Target, a DUF1330 domain-containing protein from Microbulbifer: MIYLFMHAEVEDFNRWQEILTDFKPILNQMGATKTSIYQEIGSPNNITVIHEFPSKEKAEAFVNSSELHKARKKAGVIGAPRVWFTEKL

Starting design, a 94-residue minibinder: SIEEAIEELKEIVKKMNKSEVKNFFREFYQNATREFNELERKGKVSKKQKRRFRRLLDEFEDAIFEYLDNGLNESQLKRLIRLMKALRRIIESQ

In silico complex, binder last:
Amino acid sequence: MIYLFMHAEVEDFNRWQEILTDFKPILNQMGATKTSIYQEIGSPNNITVIHEFPSKEKAEAFVNSSELHKARKKAGVIGAPRVWFTEKL
Amino acid sequence: SIEEAIEELKEIVKKMNKSEVKNFFREFYQNATREFNELERKGKVSKKQKRRFRRLLDEFEDAIFEYLDNGLNESQLKRLIRLMKALRRIIESQ
């Protein structure tokens, strides 16, 4: 199981959350099995998301997808997110 | 010169098919991301440089999709190459 971490600042958390909810079918279609969302205490527009994927190849395809790119633009994500791939110990 | 480097990269990219072009620019995107993440971990990057890098990286991704959607448009290829140089300059200036 690959855990894809994505951190970004967003313009408005509620707007971002609505767009993520709408994006879930595409996210699942691309192979994500679980998504966990973390909001920074004291800085509500600083968001970290963890997506679980069955392989690094699927996680990389998702990160590189036009679908994600378009969703980030709609969601008001400020700049490119910080992205890194992990394994659970 | 920058113009000479741009022309050299243009000639290399012109010999690629669409899939190869996509892979070339996506590979740069991934490598630049990885290198900049290492600089962040080492505490070598100010908040201002982090925001600047993330903004330029986002513009580079915009340019990748625009180039792929519009074919081998020369002005968009020049934009991609200029963004690559700007991203390298930030990484190398740390």

The binder's second and third helices face a site made of target helix residues (Val63, Asn64, Ser66, His69, Arg72, Lys73), strand residues (His7, Glu9, Arg82) and loop residues (Glu11, Ser65, Val77 to Pro81). All structures and binding outcomes here come from computation, and none is measured.

## Position 41

Binder Arg41, in helix 2, lies near the target's Arg82. What does R41D do to the starting design?

Predicted affinity rises. Asp41 forms a salt bridge with Arg82, so repulsion between positive charges probably gives way to attraction. This variant becomes the template, the design on which further changes are made.

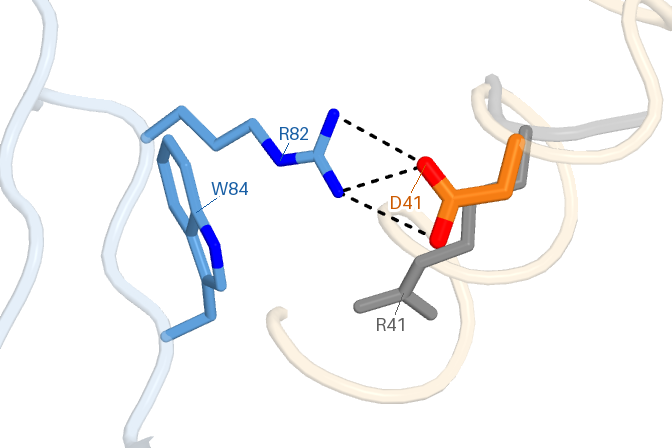
R41D near target Arg82 and Trp84, with the old side chain gray, the new one orange and target residues blue. The close-ups each come from a single predicted structure, whose polar contacts are dashed; the text follows the consensus of the predictions, so the two can differ.

## Position 40

In the template, Glu40 only grazes target Arg82. How does E40L fare?

Predicted affinity falls, and the template stays. Leu40 finds no lasting contact, although binder Lys22 gains a hydrogen bond to the target's Asn64 backbone. A hydrophobic side chain may be ill suited to these charged surroundings.

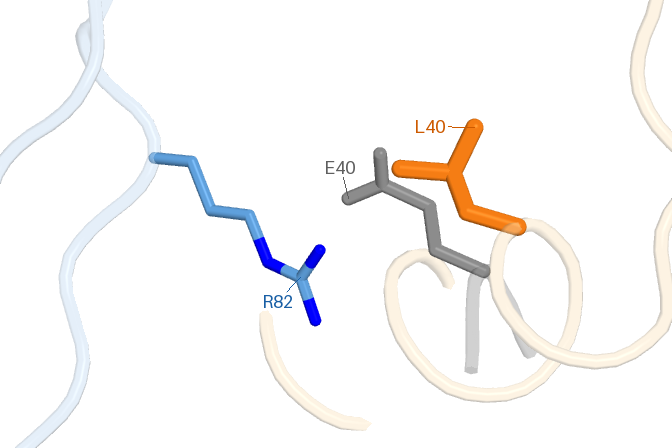
E40L beside target Arg82.

## Position 78

Binder Lys78, in helix 4, has no stable contact with the target. Does K78R matter?

Predicted affinity is about the same, so the change is not kept. Arg78 also stays clear of the target and preserves the charge, which likely accounts for the result.

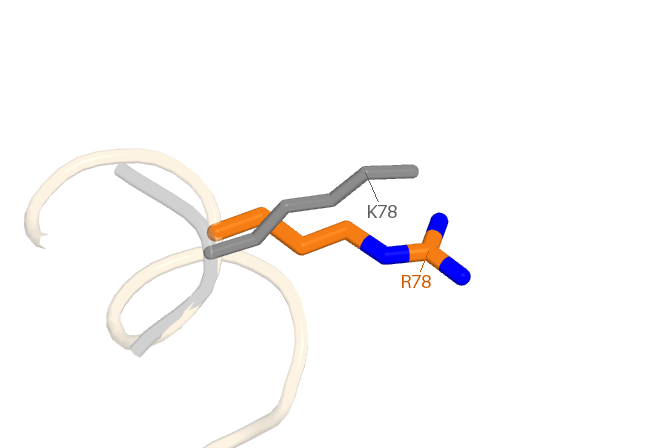
K78R, with no target residue near enough to draw.

## Position 22

Binder Lys22, in helix 2, brushes target Asn64. What follows from K22G?

Predicted affinity holds roughly level, and the template keeps its lysine. Gly22 makes no lasting contact, while binder Arg26 gains a hydrogen bond to the Asn64 backbone. The lysine's light touch seems dispensable here.

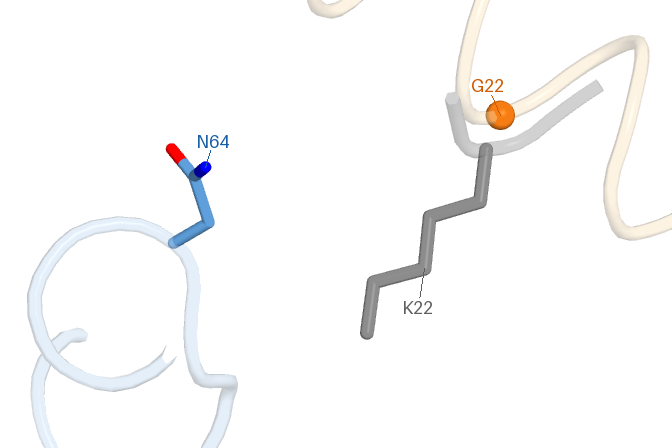
K22G beside target Asn64.

## Position 33

Binder Thr33, in helix 2, makes marginal contact with target Val83. What is the effect of T33S?

Predicted affinity rises, and Ser33 joins the template. Serine keeps the hydroxyl, drops a methyl group and has no regular partner on the target. The contacts do not explain the gain.

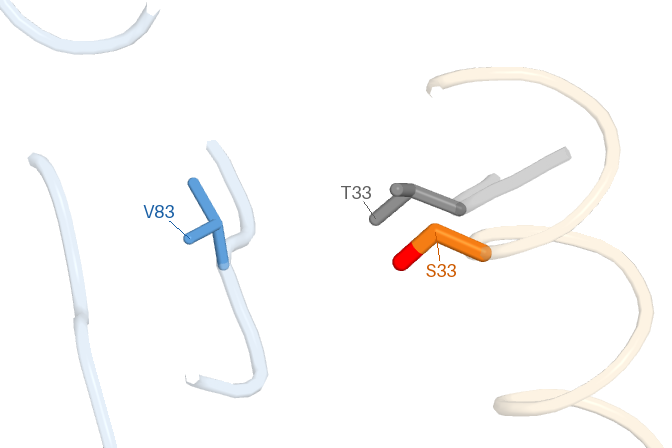
T33S beside target Val83.

## Position 41 with arginine

The template's Asp41 pairs with target Arg82. What happens with D41R?

Predicted affinity falls, so Asp41 stays. Arg41 again puts a positive charge near Arg82, and binder Glu40 picks up a salt bridge to that residue. This apparently does not compensate, supporting the idea that charge matters at position 41.

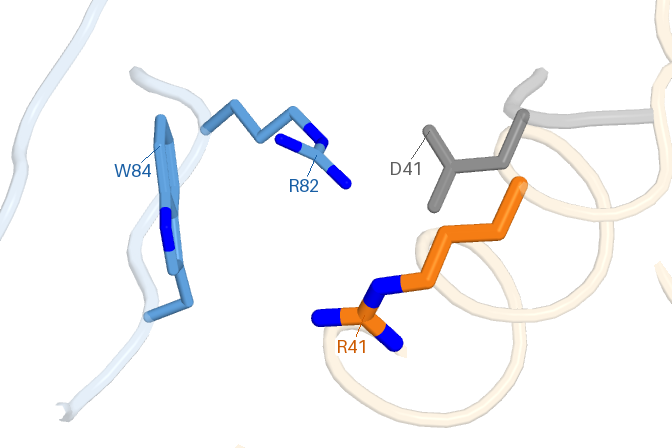
D41R near target Arg82 and Trp84.

## Positions 40, 51, 58 and 61

Binder Glu40 grazes target Arg82. In helix 3, Arg51 pairs with target Glu9, Asp58 bridges to Arg72 and Lys73 and rests on Gly79 and Ala80, and Glu61 pairs with Arg72 while packing and hydrogen bonding against His69. How does E40F+R51L+D58N+E61K compare?

Predicted affinity falls sharply, and the variant is set aside. It cannot be placed on the target with confidence, so its contacts are unknown. Removing charge partners and putting a lysine where Arg72 had an acid are plausible causes, but no change is isolated.

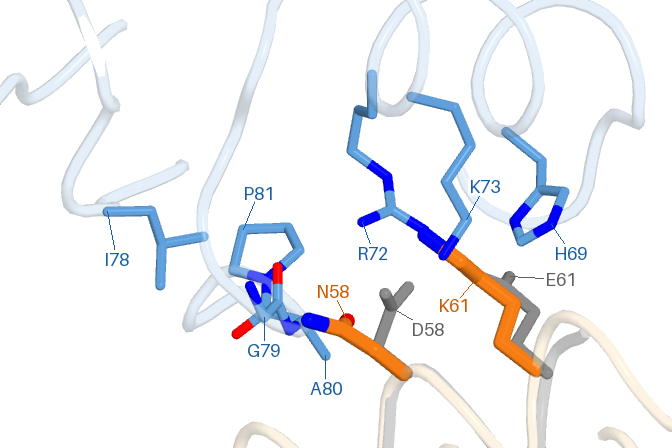
D58N and E61K laid onto the earlier design's pose, with target His69, Arg72, Lys73 and Ile78 to Pro81.

## Positions 26, 30, 55 and 56

Binder Arg26 lies against target Asn64 and hydrogen bonds to it, while Gln30 just reaches it. Arg55 skims target Gly79, and Leu56 has no regular contact. What comes of R26M+Q30H+R55A+L56T?

Predicted affinity rises, and all four changes are carried forward. Met26 packs against Asn64 and His30 hydrogen bonds to it. Ala55 still skims Gly79, and Thr56 remains out of contact. Binder Lys22 now rests on Asn64 and bonds to its backbone, while Glu40 bridges to Arg82. A snugger fit around Asn64 may contribute, though the credit belongs to the set.

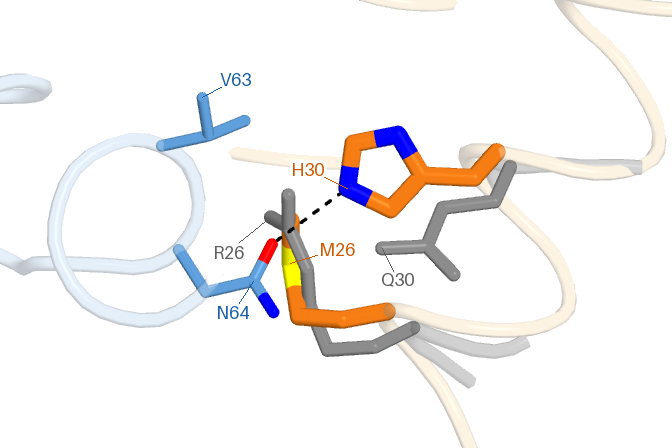
R26M and Q30H with target Val63 and Asn64.

## Position 41 with leucine

Binder Asp41 still forms its salt bridge with target Arg82. Where does D41L leave the design?

Predicted affinity falls, and the template stands. Leu41 has no lasting contact, and the binder also loses Glu40's bridge to Arg82 and Lys22's packing on Asn64. Since leucine brings no repulsion yet still trails aspartate, the acid's attraction to Arg82 appears valuable in itself.

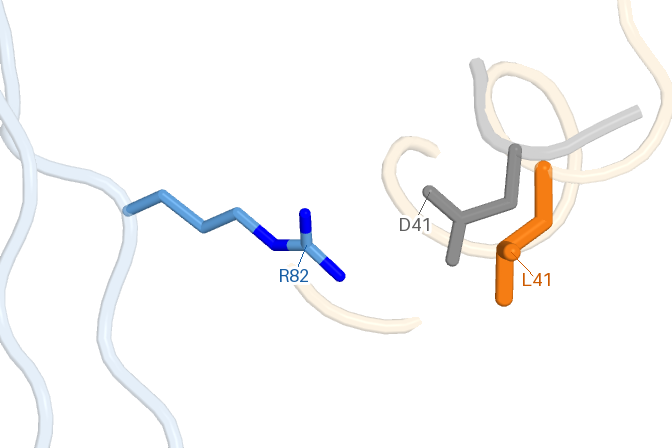
D41L beside target Arg82.

## Positions 29, 58, 61 and 65

Binder Tyr29 lightly touches target Ala80 and Pro81. Asp58 bridges to Arg72 and Lys73 and lies on Gly79 and Ala80, Glu61 engages His69 and Arg72, and Phe65 covers Ser65, Ser66 and His69. What does Y29E+D58N+E61Q+F65M do?

Predicted affinity falls steeply, and nothing is kept. Asn58 retains its packing but trades the salt bridges for a hydrogen bond to Lys73. Gln61 makes only glancing contacts, Glu29 has no regular partner, and Met65 covers just Ser66 and His69. Binder Asp62 also stops packing on His69. Neutral amides probably serve this basic patch less well than acids, although losing the aromatic rings could matter too.

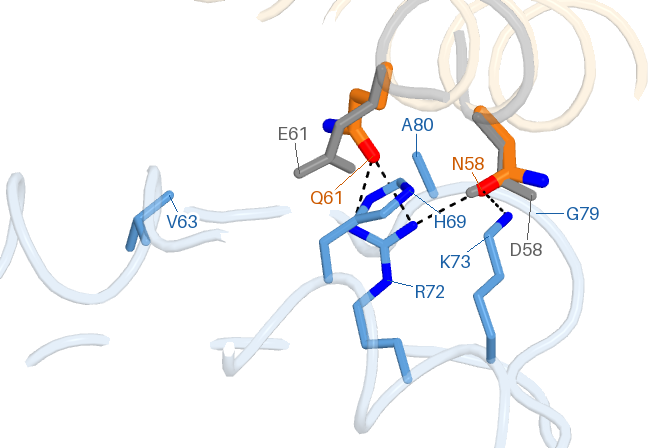
D58N and E61Q with target Val63, His69, Arg72, Lys73, Gly79 and Ala80.

## Positions 23, 40, 52 and 83

Binder Glu40 pairs with target Arg82, while binder Asn23, Arg52 and Leu83 have no stable target contacts. How does N23A+E40K+R52E+L83A fare?

Predicted affinity rises, making this variant the template. The binder shifts on the target, and Lys40 forms a salt bridge with Glu9 despite lying near the positive Arg82. The other new residues stay out of contact. Binder Tyr29 now hydrogen bonds to Arg72 and rests on Pro81, and Phe36 packs against Ala80, while Arg54 lets go of Ala80, Pro81 and Arg82. The new charge pair and aromatic packing may outweigh those losses, but Lys40 is not tested alone.

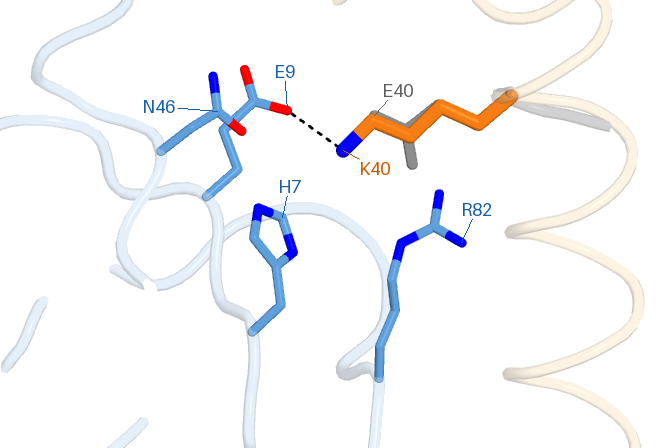
E40K with the old binder laid onto the new pose, showing target His7, Glu9, Asn46 and Arg82.

## Position 3

Binder Glu3, in helix 1, has no lasting target contact. What does E3S bring?

Predicted affinity is essentially unchanged, as is the template. Ser3 has no target partner either, so the position probably matters little to the interface.

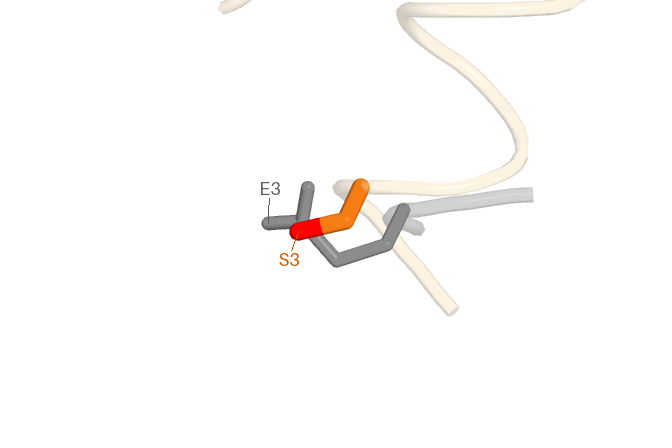
E3S, with no target residue close enough to show.

## Positions 37, 40, 62 and 65

Binder Asn37 hydrogen bonds to the backbone of target Ala80 and Pro81 and packs against Ala80 and Arg82. Lys40 pairs with Glu9, Asp62 engages His69 and Lys73, and Phe65 covers Ser65, Ser66 and His69. What results from N37E+K40A+D62N+F65I?

Predicted affinity falls a long way, so the template stays. Glu37 bridges to Arg82 but lacks the backbone bonds, Ala40 loses Glu9, Asn62 offers only hydrogen bonds, and Ile65 packs on His69 alone. The binder shifts, with Arg54 regaining Ala80 and Pro81 as Tyr29 and Phe36 lose their hold. A new salt bridge apparently cannot repay these combined losses.

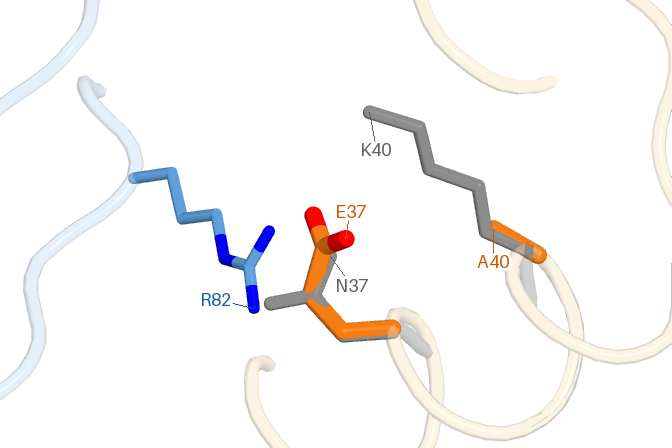
N37E and K40A near target Arg82, with the old binder laid onto the new pose.

## Positions 47, 54, 61 and 65

Binder Lys47 rests on target Ile78. Arg54, near Arg72, lies along Val77 to Gly79 and bonds to the Gly79 backbone. Glu61 and Phe65 both meet His69, and Phe65 also covers Ser65 and Ser66. How does K47R+R54G+E61D+F65I compare?

Predicted affinity falls heavily, and the variant is dropped. Arg47 pairs with Glu9, Asp61 keeps His69, and Ile65 packs against Ser66 and Lys70, but Gly54 hardly reaches the target. Binder Asp58 gains a bridge to Arg72, while Tyr29 and Phe36 stop packing on the loop. Glycine removes a long contact surface and can destabilize a helix, making it a suspect, though not an isolated one.

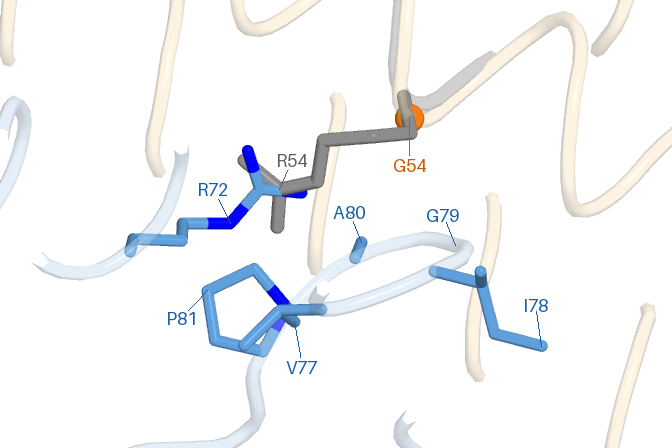
R54G with target Arg72 and Val77 to Pro81.

## Positions 37, 50, 53 and 58

Binder Asn37 holds the target's Ala80 and Pro81 backbone. Lys50 pairs with Glu9, lies on Ile78 and Gly79, and shares a backbone hydrogen bond with Gly79. Phe53 rests on Ala80 and Asp58 on Lys73. What does N37H+K50R+F53Y+D58E do?

There is a large fall in predicted affinity, and the template remains. In a shifted pose, His37 only packs against Arg82, Arg50 just grazes Glu9, Tyr53 loses contact, and Glu58 moves to Gly79. Binder Ser33 gains a bond to the Pro81 backbone, but Phe36 leaves Ala80. Each replacement is larger, so together they may spoil a close fit.

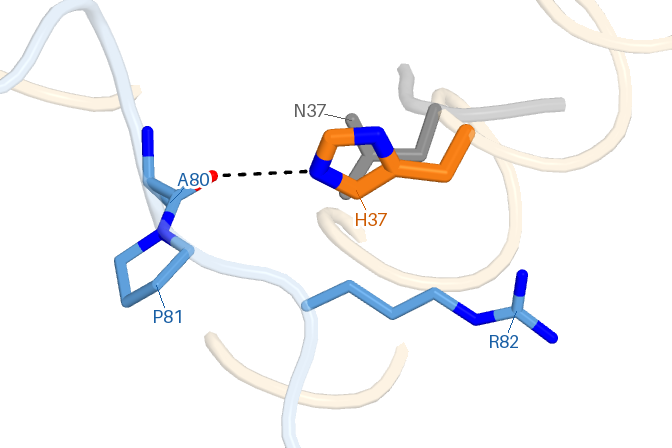
N37H with target Ala80, Pro81 and Arg82.

## Positions 26, 33, 37 and 51

Binder Met26 rests on target Asn64, Ser33 brushes Ala80 and Pro81, Asn37 bonds to their backbone, and Arg51 pairs with Glu11. What follows from M26L+S33N+N37R+R51E?

Predicted affinity falls sharply, and none of the changes is kept. Leu26 and Asn33 make much the same contacts as before, but Arg37 loses the backbone bonds and puts positive charge against Arg82, while Glu51 loses Glu11. As the binder shifts, Asp58 and Glu61 gain salt bridges, but Tyr29 and Phe36 lose their contacts. The lost bonds and mismatched charges are likely contributors.

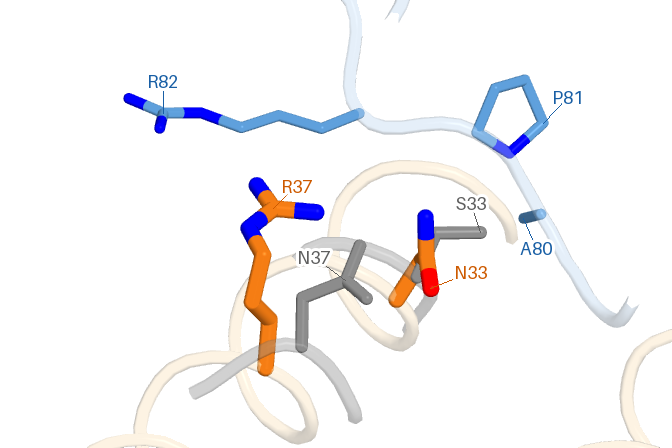
N37R and S33N with target Ala80, Pro81 and Arg82.

## What the target wants

The best design overall is the template reached with N23A+E40K+R52E+L83A, which also carries R41D, T33S and R26M+Q30H+R55A+L56T. Its interface is modelled with confidence, and its predicted affinity is far above that of the start.

Final sequence: SIEEAIEELKEIVKKMNKSEVKAFFMEFYHNASREFNELKDKGKVSKKQKREFRATLDEFEDAIFEYLDNGLNESQLKRLIRAMKALRRIIESQ

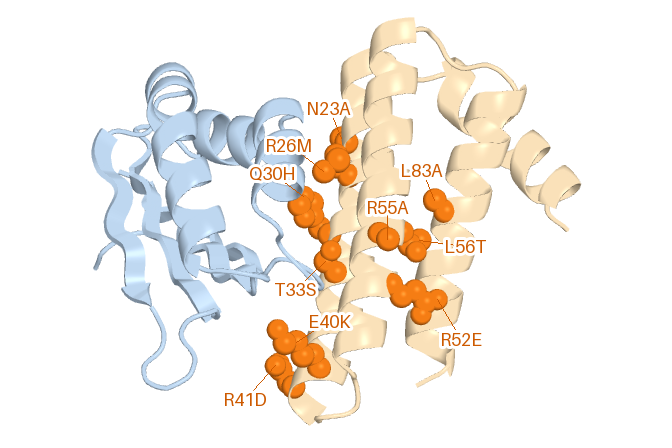
The final complex, with the target pale blue, the binder pale orange and side chains that differ from the start as orange spheres.

The predictions most clearly favor an acid at binder position 41, facing target Arg82, over arginine or leucine. Single changes also favor serine over threonine at 33 and disfavor leucine at 40. The changes tried at 3, 22 and 78 make little difference.

The remaining preferences are inferred from grouped changes and modelled contacts. Along the target loop from Val77 to Pro81, the predictions favor Asn37 for backbone hydrogen bonds, aromatic rings at 29, 36 and 53, and the long side chains of Lys47, Lys50 and Arg54. Target Glu9 and Glu11 suit positive partners at 40, 50 and 51. The patch around His69, Arg72 and Lys73 suits acids at 58, 61 and 62, with phenylalanine at 65. Target Asn64 suits packing from Met26 and a hydrogen bond from His30.

The predictions argue against combinations that neutralize the helix 3 acids, replace Asn37 or Phe65, or strip the side chain from position 54, even when a new salt bridge appears in exchange.